# Antibody variants against a bacterial molybdopterin biosynthesis sulfur carrier protein

The target is a bacterial molybdopterin biosynthesis sulfur carrier protein: MKITVKLFAGFRDNRFKVAEQDVPEAATVSDILTALDISGPELGVALINGRHVPPEHVLVDGETLSLFPKVGGG

The starting antibody Fv, with heavy (H:) and light (L:) chains each numbered sequentially: VH: EVQLVQSGAEVKKPGASVKVSCKASGYLSDYDMIHWVRQAPGQGLEWIGGIVYRDGDTFYRRKFQGRVTMTADTSTSTVYMELSSLRSEDTAVYYCARSLFTSGYLDYWGQGTLVTVSS VL: DVQVTQSPSSLSASVGDRVTITCRSSESLVDTRGKNRLSWYLHKPGKAPQLLIYEGSTRASGVPDRFSGSGSGTDFTLTISSLQPEDFATYYCQQAFLFPWTFGQGTKVEIK

In silico complex, binder last:
């Protein structure tokens, strides 16, 4: 299935701003974090189409996932 | 700290558009969102939408989708809200306000801009 | 959408009174970090709203300690322990668990 992933602030470093990702069926937000080498403690919030979701949220084809880091030292 | 200074009051006719500015006099970071909240006469506060300042990504309340556009000009530290196809019920004081995109609270507010829509 | 409902819609009180305002959410406002995504604001005519309480119970900088927030999940309370003359205003709760963010209908606190 296809998911649009948007990264914000420092999550973009050596990655991307926006990219379409091909992911397995029933992939979770946590699976995306792992694929991007983003640890759980680094995540501030995750949004699906403007909805706050937990890392265990199961992704649906065509969704847009926005990943925001924790607000921190600079 | 951040101060948000909004453009002045506007009088518009039904069917017109209005563009309200919100200028930051302090630093807005990569973590900031600017939100727009309005209050019509005799009514409570209504969230319209918000913009991630540096990235330009927007979130709009569905009722305004298709009529509202929010933009940011980082070179002037200014955010704009444009509302089109104005109706009399759009008469309100429009506020800009700041949050961090990971937080859910509005800690700095602009002074408000009165928009009056009348024949 | 998440709806938040305040009670009462208005009240009359005297200086020195203890005032309690409730906010009830249509769904839990606890995020994945255990934070309540609920804030309280004070609003006076002709002025911008002022943040009082965020994350359910944390007092914003510069807000007097007579203001306190309590509750979790779906039920929240703003308490003013000893009402002062400057506290006559309209109070709003606001949820930030889900876009669109929504405000309560407001509670007008008037001098008796």
């Amino acid at each position: 299935m296809k998911i649009t992933v948007k990264l914000f602030a420092g999550f973009r470093d050596n990655r991307f701003k926006v990219a379409e990702q091909d992911v397995p069926e029933a992939a979770t937000v946590s699976d995306i974090l792992t694929a991007l080498d983003i640890s759980g403690p680094e995540l501030g919030v995750a949004l699906i189409n403007g909805r706050h979701v937990p890392p265990e949220h199961v992704l649906v084809d065509g969704e847009t996932l926005s990943l925001f880091p924790k607000v921190g030292g600079g | 700290e951040v101060q948000l200074v909004q453009s002045g009051a506007e009088v518009k006719k039904p069917g017109a558009s209005v563009k309200v500015s919100c200028k930051a006099s302090g630093y807005l970071s990569d973590y900031d969102m600017i939100h727009w909240v309005r209050q019509a006469p005799g009514q409570g506060l209504e969230w319209i939408g918000g913009i991630v300042y540096r990235d330009g990504d927007t979130f709009y309340r569905r009722k305004f989708q298709g009529r509202v556009t929010m933009t940011a000009d980082t070179s002037t530290s200014t955010v704009y809200m444009e509302l089109s196809s104005l109706r009399s019920e759009d008469t309100a004081v429009y506020y800009c306000a700041r949050s961090l995109f990971t937080s859910g609270y509005l800690d700095y507010w602009g002074q408000g801009t009165l928009v009056t829509v009348s024949s | 959408d998440v709806q938040v409902t305040q009670s009462p819609s208005s009240l009359s009180a005297s200086v020195g009174d203890r005032v309690t305002i409730t906010c009830r959410s249509s769904e839990s406002l606890v995020d994945t970090r255990g934070k309540n995504r609920l804030s309280w604001y004070l609003h006076k005519p002709g002025k911008a709203p002022q943040l009082l309480i965020y994350e359910g119970s944390t007092r914003a900088s510069g807000v007097p300690d007579r203001f306190s927030g309590s509750g979790s999940g779906t039920d929240f309370t703003l308490t003013i322990s000893s009402l002062q003359p400057e506290d006559f205003a309209t109070y709003y709760c606001q949820q930030a668990f889900l876009f669109p963010w929504t405000f309560g209908q407001g509670t007008k606190v008037e001098i008796k």

All structures and changes in binding described here are predictions from a computer model, not measurements.

## H:Phenylalanine 59 to isoleucine

The first step changes H:phenylalanine 59 to isoleucine and is disfavored by the calculation. H:Phe59, in CDR-H2, only grazes the target's Leu47, yet with isoleucine the complex cannot be modelled reliably. So slight a contact does not explain the loss. The starting design stays.

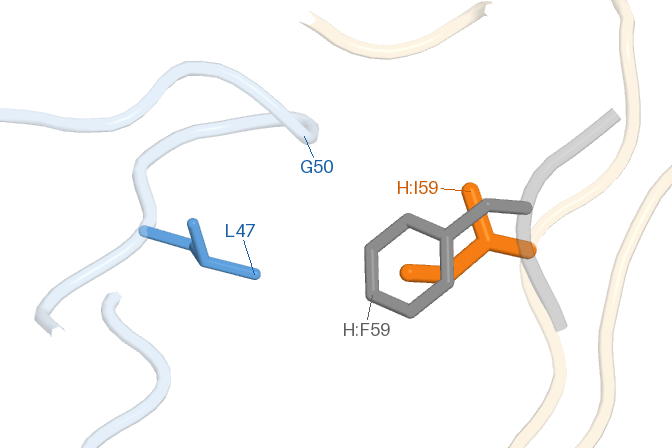
H:Phenylalanine 59 (gray) to isoleucine (orange), with target residues Leu47 and Gly50 in blue. These views use one predicted model apiece and draw its polar contacts as dashes; the description keeps to bonds found in a majority of the models.

## L:Leucine 98 to alanine

The calculation favors changing L:leucine 98 to alanine, and this becomes the best design so far. Either residue at this CDR-L3 position rests against the target's Arg51, but after the swap neighboring L:Phe97 does too. A smaller side chain may let the loop settle more closely around the arginine.

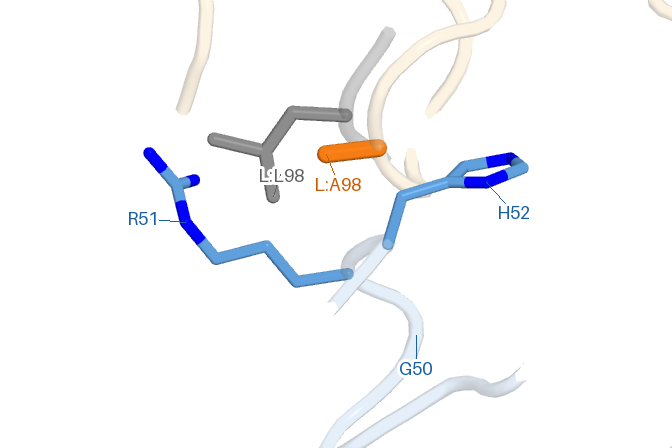
L:Leucine 98 to alanine, beside the target's Gly50, Arg51 and His52.

## H:Aspartate 57 to tyrosine and H:leucine 100 to tyrosine

Changing both H:aspartate 57 and H:leucine 100 to tyrosine is disfavored, so neither swap is kept. In CDR-H2, H:Asp57 lies against the target's Phe8. Tyrosine also reaches target residues Lys6, Lys17 and Val18 and hydrogen bonds to the Lys17 backbone. In CDR-H3, H:Tyr100 retains the contact with target Val71.

Elsewhere, H:Asp55 gains hydrogen bonds to the target's Ala9 and Lys17, while L:Arg33 loses one to its Gly44. Removing a negative charge near basic residues may outweigh the added contacts, though the two swaps cannot be judged separately.

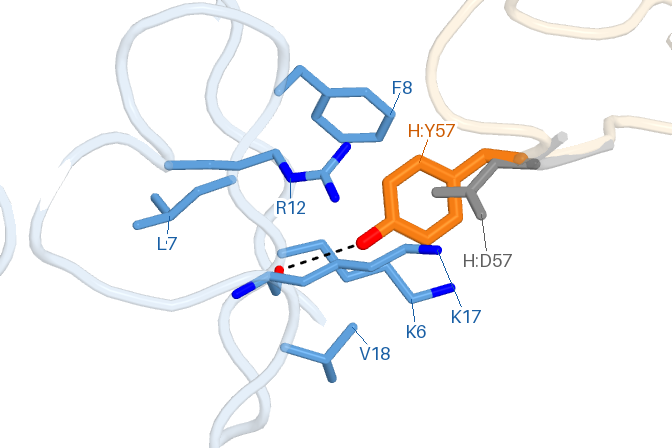
H:Aspartate 57 to tyrosine, with target residues including Lys6, Phe8, Lys17 and Val18.

## L:Alanine 98 to threonine

Taking L:alanine 98 to threonine makes little difference to the calculation. Threonine preserves the contact with target Arg51 and adds a hydrogen bond to the backbone of target Gly50. That bond may only repay the cost of taking a polar group out of water. Alanine stays.

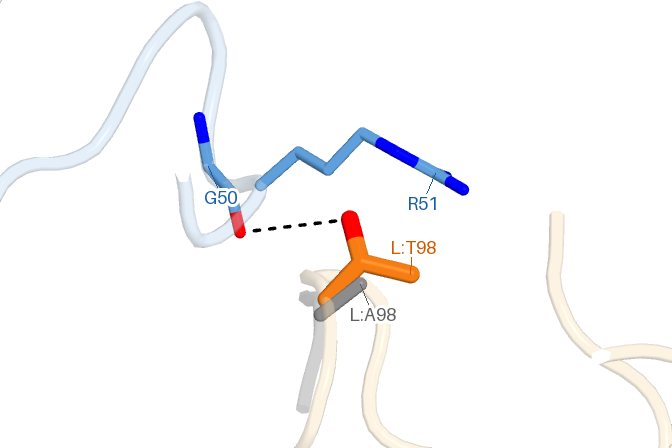
L:Alanine 98 to threonine, next to the target's Gly50 and Arg51.

## H:Aspartate 30 to lysine and H:aspartate 55 to glutamate

This step pairs H:aspartate 30 to lysine with H:aspartate 55 to glutamate, and comes out about level with the best design so far. In CDR-H1, lysine packs against the target's Ala9, which aspartate hardly reaches. In CDR-H2, glutamate keeps the contacts with target Phe8 and Arg12, including the salt bridge, and hydrogen bonds to the Ala9 backbone. H:Asp57 also gains a salt bridge to Arg12. These additions bring no clear predicted benefit, and the pair is set aside.

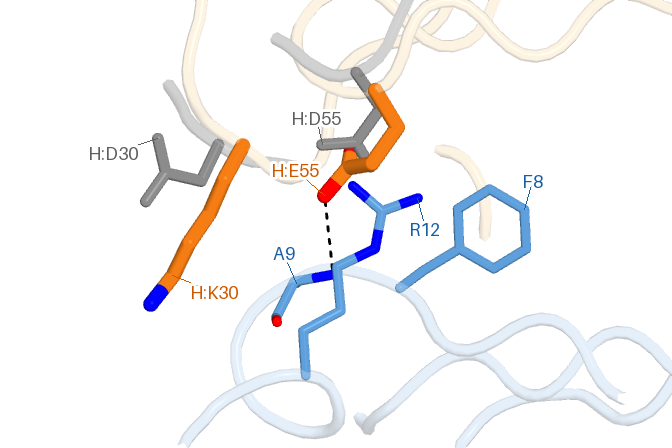
H:Aspartate 30 to lysine and H:aspartate 55 to glutamate, with the target's Phe8, Ala9 and Arg12.

## H:Phenylalanine 101 to arginine

The swap of H:phenylalanine 101 to arginine is strongly disfavored. This CDR-H3 ring sits on a nonpolar patch formed by the target's Ala9, Phe68 and Pro69. With arginine, no dependable arrangement of the complex emerges, plausibly because the patch offers nothing to compensate a buried charge.

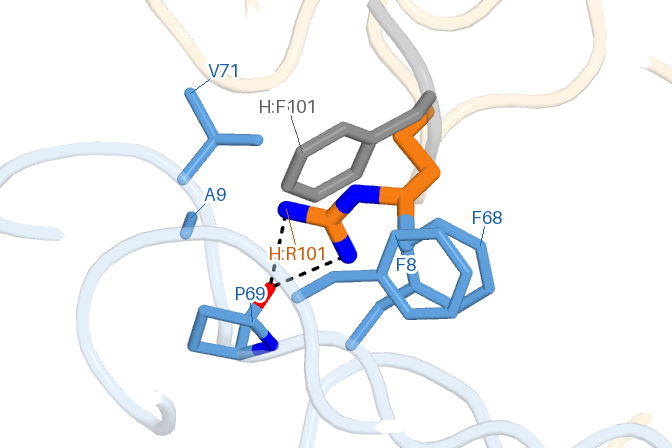
H:Phenylalanine 101 to arginine, among the target's Phe8, Ala9, Phe68, Pro69 and Val71.

## L:Phenylalanine 99 to asparagine

The calculation is largely indifferent to changing L:phenylalanine 99 to asparagine. This CDR-L3 residue loses contact with target Leu47 but still lies against target Gly50, and the hydrogen bond between their backbones survives. H:Asp57 gains a salt bridge to target Arg12. The backbone pairing may matter more here than the ring, although phenylalanine is retained.

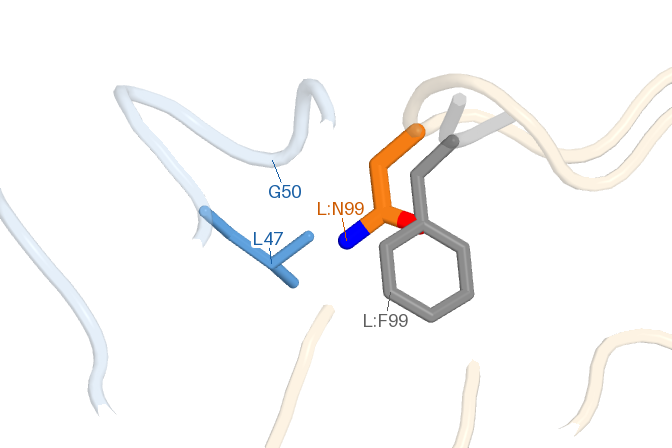
L:Phenylalanine 99 to asparagine, beside the target's Leu47 and Gly50.

## H:Phenylalanine 101 to tryptophan and L:alanine 96 to glycine

Together, H:phenylalanine 101 to tryptophan and L:alanine 96 to glycine are neither favored nor disfavored, and are not carried forward. Tryptophan covers the same target patch, extends to Phe8 and hydrogen bonds to the Pro69 backbone. In CDR-L3, glycine brushes target His52 as alanine does, while L:Phe97 loses its contact with target Arg51. The patch appears to accept a larger aromatic ring, though opposing effects could be cancelling.

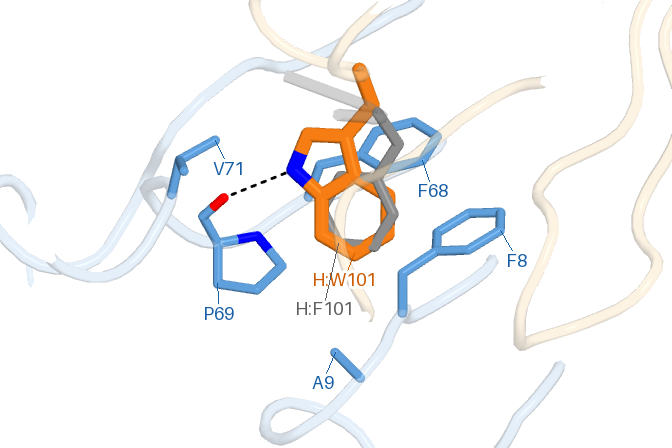
H:Phenylalanine 101 to tryptophan, with the target's Phe8, Ala9, Phe68, Pro69 and Val71.

## H:Leucine 100 to phenylalanine and L:arginine 33 to histidine

Predicted binding is about the same after changing H:leucine 100 to phenylalanine and L:arginine 33 to histidine. Each new residue takes over its predecessor's role: phenylalanine leans on target Val71, and histidine, in CDR-L1, hydrogen bonds to the backbone of target Gly44. The best design so far stands.

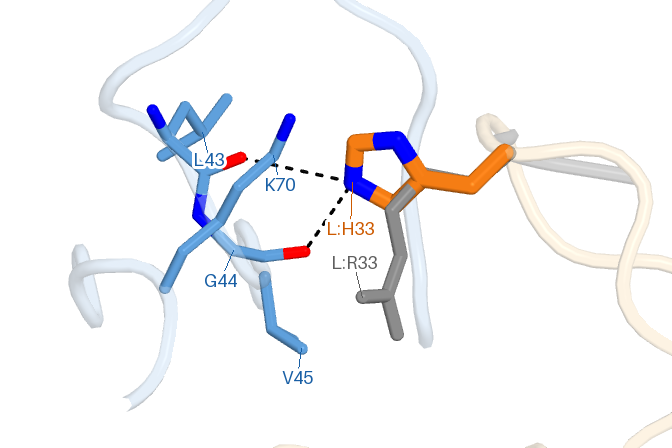
L:Arginine 33 to histidine, near the target's Leu43, Gly44, Val45 and Lys70.

## H:Aspartate 55 to glutamate

Made alone, the swap of H:aspartate 55 to glutamate is roughly neutral and is not kept. Both acids touch the target's Phe8 and form a salt bridge with its Arg12, and glutamate again adds a hydrogen bond to the target's Ala9 backbone. The site seems to tolerate extra length when the charge is preserved.

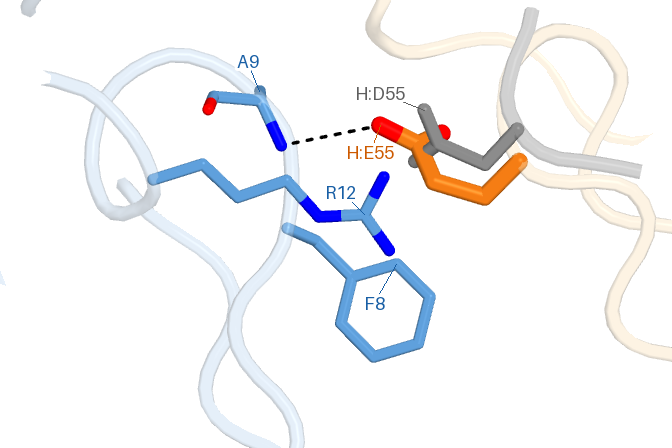
H:Aspartate 55 to glutamate, beside the target's Phe8, Ala9 and Arg12.

## H:Aspartate 57 to isoleucine

The calculation disfavors changing H:aspartate 57 to isoleucine. Both residues contact target Phe8, so that contact does not account for the difference. The aspartate, however, forms salt bridges with target Lys6 in the starting design and target Arg12 in some variants. Together with the tyrosine result, this suggests that a negative charge suits these surroundings.

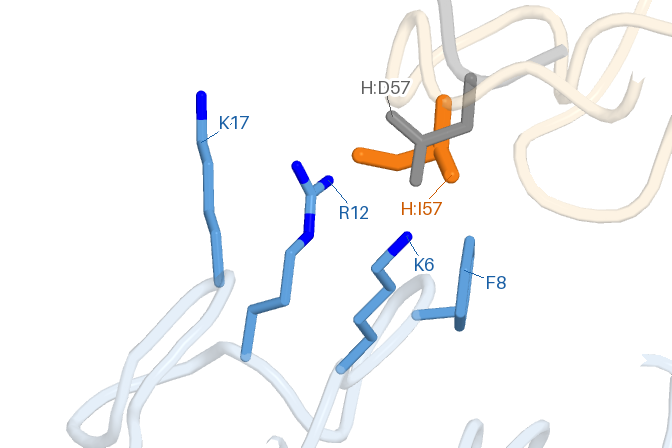
H:Aspartate 57 to isoleucine, with the target's Lys6, Phe8, Arg12 and Lys17.

## H:Tyrosine 31 to phenylalanine and H:aspartate 55 to arginine

Combining H:tyrosine 31 to phenylalanine with H:aspartate 55 to arginine is heavily disfavored. Beforehand, H:Tyr31 in CDR-H1 touches the target's Ala9 and Val71, and H:Asp55 pairs with its Arg12. Afterward, the antibody's placement is too uncertain to assign contacts. Repulsion between two arginines is a likely cause, but loss of the tyrosine hydroxyl may contribute.

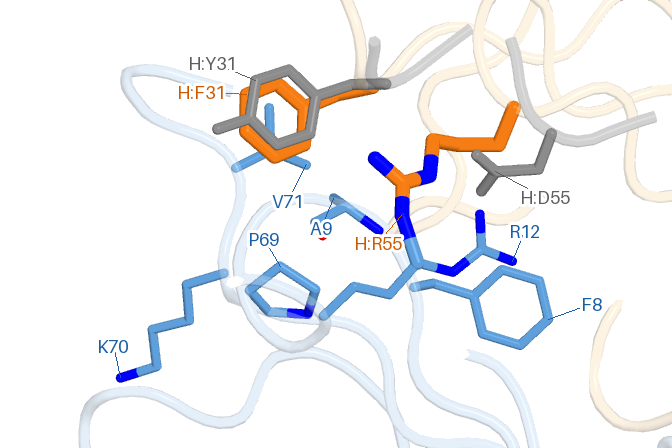
H:Tyrosine 31 to phenylalanine and H:aspartate 55 to arginine, with target residues including Phe8, Ala9, Arg12 and Val71.

## H:Threonine 102 to tyrosine

Changing H:threonine 102 to tyrosine is disfavored by the calculation. Threonine, in CDR-H3, fits against the target's Gly44, Val45 and Val71. Tyrosine keeps these and reaches target Lys70, but L:Phe97 parts from target Arg51. The bulky ring may shift the antibody enough to loosen the fit elsewhere.

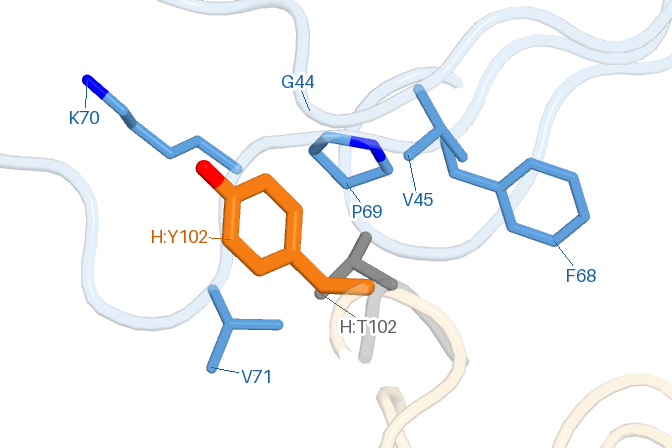
H:Threonine 102 to tyrosine, with target residues including Gly44, Val45, Lys70 and Val71.

## L:Threonine 32 to tyrosine

Changing L:threonine 32 to tyrosine is strongly favored, and the swap joins L:Ala98 in the best design so far. Threonine, in CDR-L1, contacts the target's Pro54, whereas tyrosine spans both Pro54 and Pro55. Aromatic faces generally pack well against proline rings, and fuller coverage of this target loop probably underlies the gain.

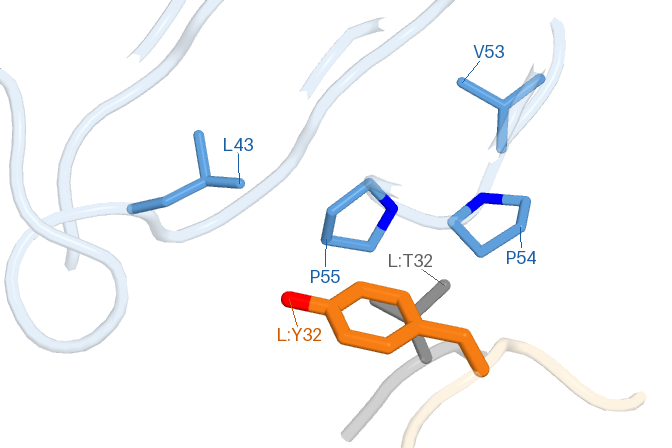
L:Threonine 32 to tyrosine, beside the target's Leu43, Val53, Pro54 and Pro55.

## H:Aspartate 30 to lysine and L:arginine 37 to threonine

This step combines H:aspartate 30 to lysine with L:arginine 37 to threonine; the calculation favors the pair, and both are carried forward. Lysine again turns a glancing contact with target Ala9 into packing. In CDR-L1, L:Arg37 lies against target His52. Threonine makes no lasting target contact, and L:Asp31 meets His52 instead.

Shortening the arginine may give the loop room to adjust. Lysine brings no evident gain in its earlier pairing, but neither swap is tested alone, so the credit belongs to the pair.

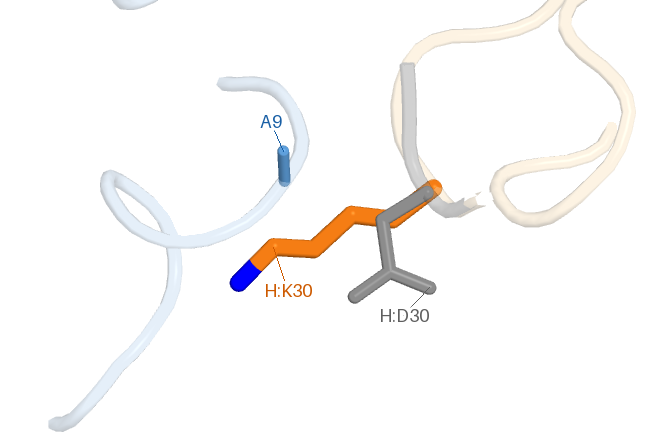
H:Aspartate 30 to lysine, next to the target's Ala9.

## H:Aspartate 55 to methionine and H:phenylalanine 101 to serine

Changing H:aspartate 55 to methionine along with H:phenylalanine 101 to serine is disfavored by a wide margin. Methionine touches the target's Phe8, Ala9 and Arg12 but gives up the Arg12 salt bridge and the Ala9 hydrogen bond. Serine largely vacates the nonpolar patch, only skimming target Phe68 and Val71.

Nearby, H:Thr102 trades the target's Gly44 and Val45 for Phe68, and H:Tyr31 gains contact with target Ala9. Losing the charge, the ring or both could explain the result.

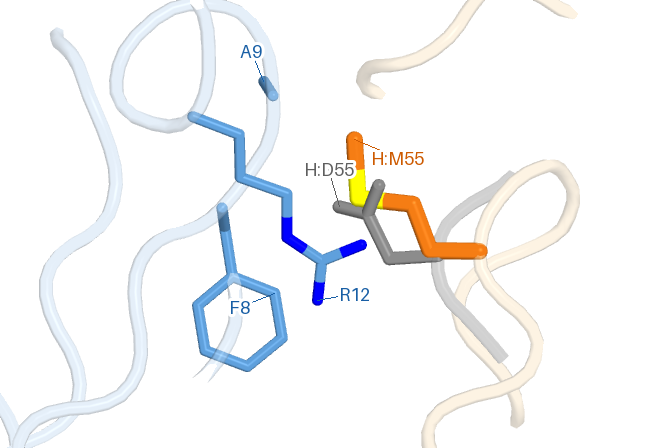
H:Aspartate 55 to methionine, with the target's Phe8, Ala9 and Arg12.

## H:Aspartate 55 to tyrosine

On its own, H:aspartate 55 to tyrosine is strongly disfavored. The ring rests against the target's Ala9 and Arg12, but the Phe8 contact, the bond to the Ala9 backbone and the Arg12 salt bridge all disappear. Since glutamate is tolerated, the missing carboxylate is the likeliest reason, perhaps compounded by bulk.

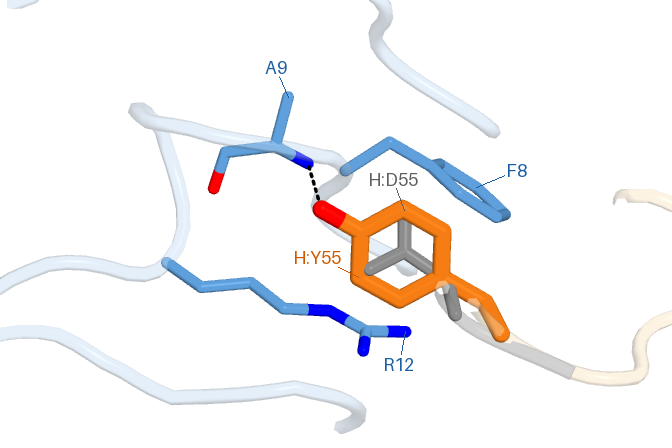
H:Aspartate 55 to tyrosine, near the target's Phe8, Ala9 and Arg12.

## The resulting design

The best design overall is: VH: EVQLVQSGAEVKKPGASVKVSCKASGYLSKYDMIHWVRQAPGQGLEWIGGIVYRDGDTFYRRKFQGRVTMTADTSTSTVYMELSSLRSEDTAVYYCARSLFTSGYLDYWGQGTLVTVSS VL: DVQVTQSPSSLSASVGDRVTITCRSSESLVDYRGKNTLSWYLHKPGKAPQLLIYEGSTRASGVPDRFSGSGSGTDFTLTISSLQPEDFATYYCQQAFAFPWTFGQGTKVEIK

It carries H:Lys30, L:Tyr32, L:Thr37 and L:Ala98. The calculation strongly favors it over the start and models its interface with confidence. In this complex, L:Tyr32 also hydrogen bonds to the backbone of target Gly44, L:Glu27 forms a salt bridge with target Arg51, and H:Asp57 bridges to target Lys6 and Arg12.

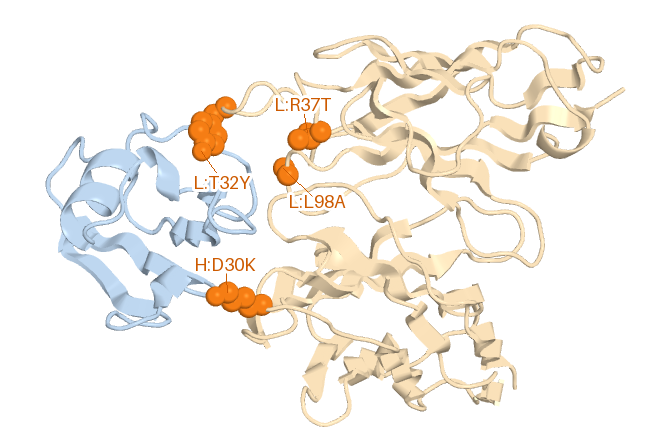
The whole final complex, with the target pale blue, the antibody pale orange and side chains that differ from the start as orange spheres.

## What this target wants from a binder

The predictions favor aromatic rings on two nonpolar surfaces. L:Tyr32, the swap with the largest computed gain, covers the target's Pro54 and Pro55. H:Phe101 covers its Ala9, Phe68 and Pro69, where tryptophan also appears acceptable. Facing the target's Lys6 and Arg12, the preference is for acids: H:Asp57, and either H:Asp55 or H:Glu55.

Along the target loop from Gly50 to His52, L:Phe97 and L:Phe99 supply backbone hydrogen bonds, and the latter can become asparagine at little predicted cost. Between them, alanine is favored over leucine, with threonine about as good. H:Lys30 and L:Thr37 are favored as a pair.

The predictions argue against replacing either CDR-H2 acid with an uncharged or positive residue, exchanging H:Phe101 for a charged or small polar one, enlarging H:Thr102 to tyrosine, or changing H:Phe59 to isoleucine. Extra contacts alone are a poor guide, since several variants gain them with no improvement in predicted binding.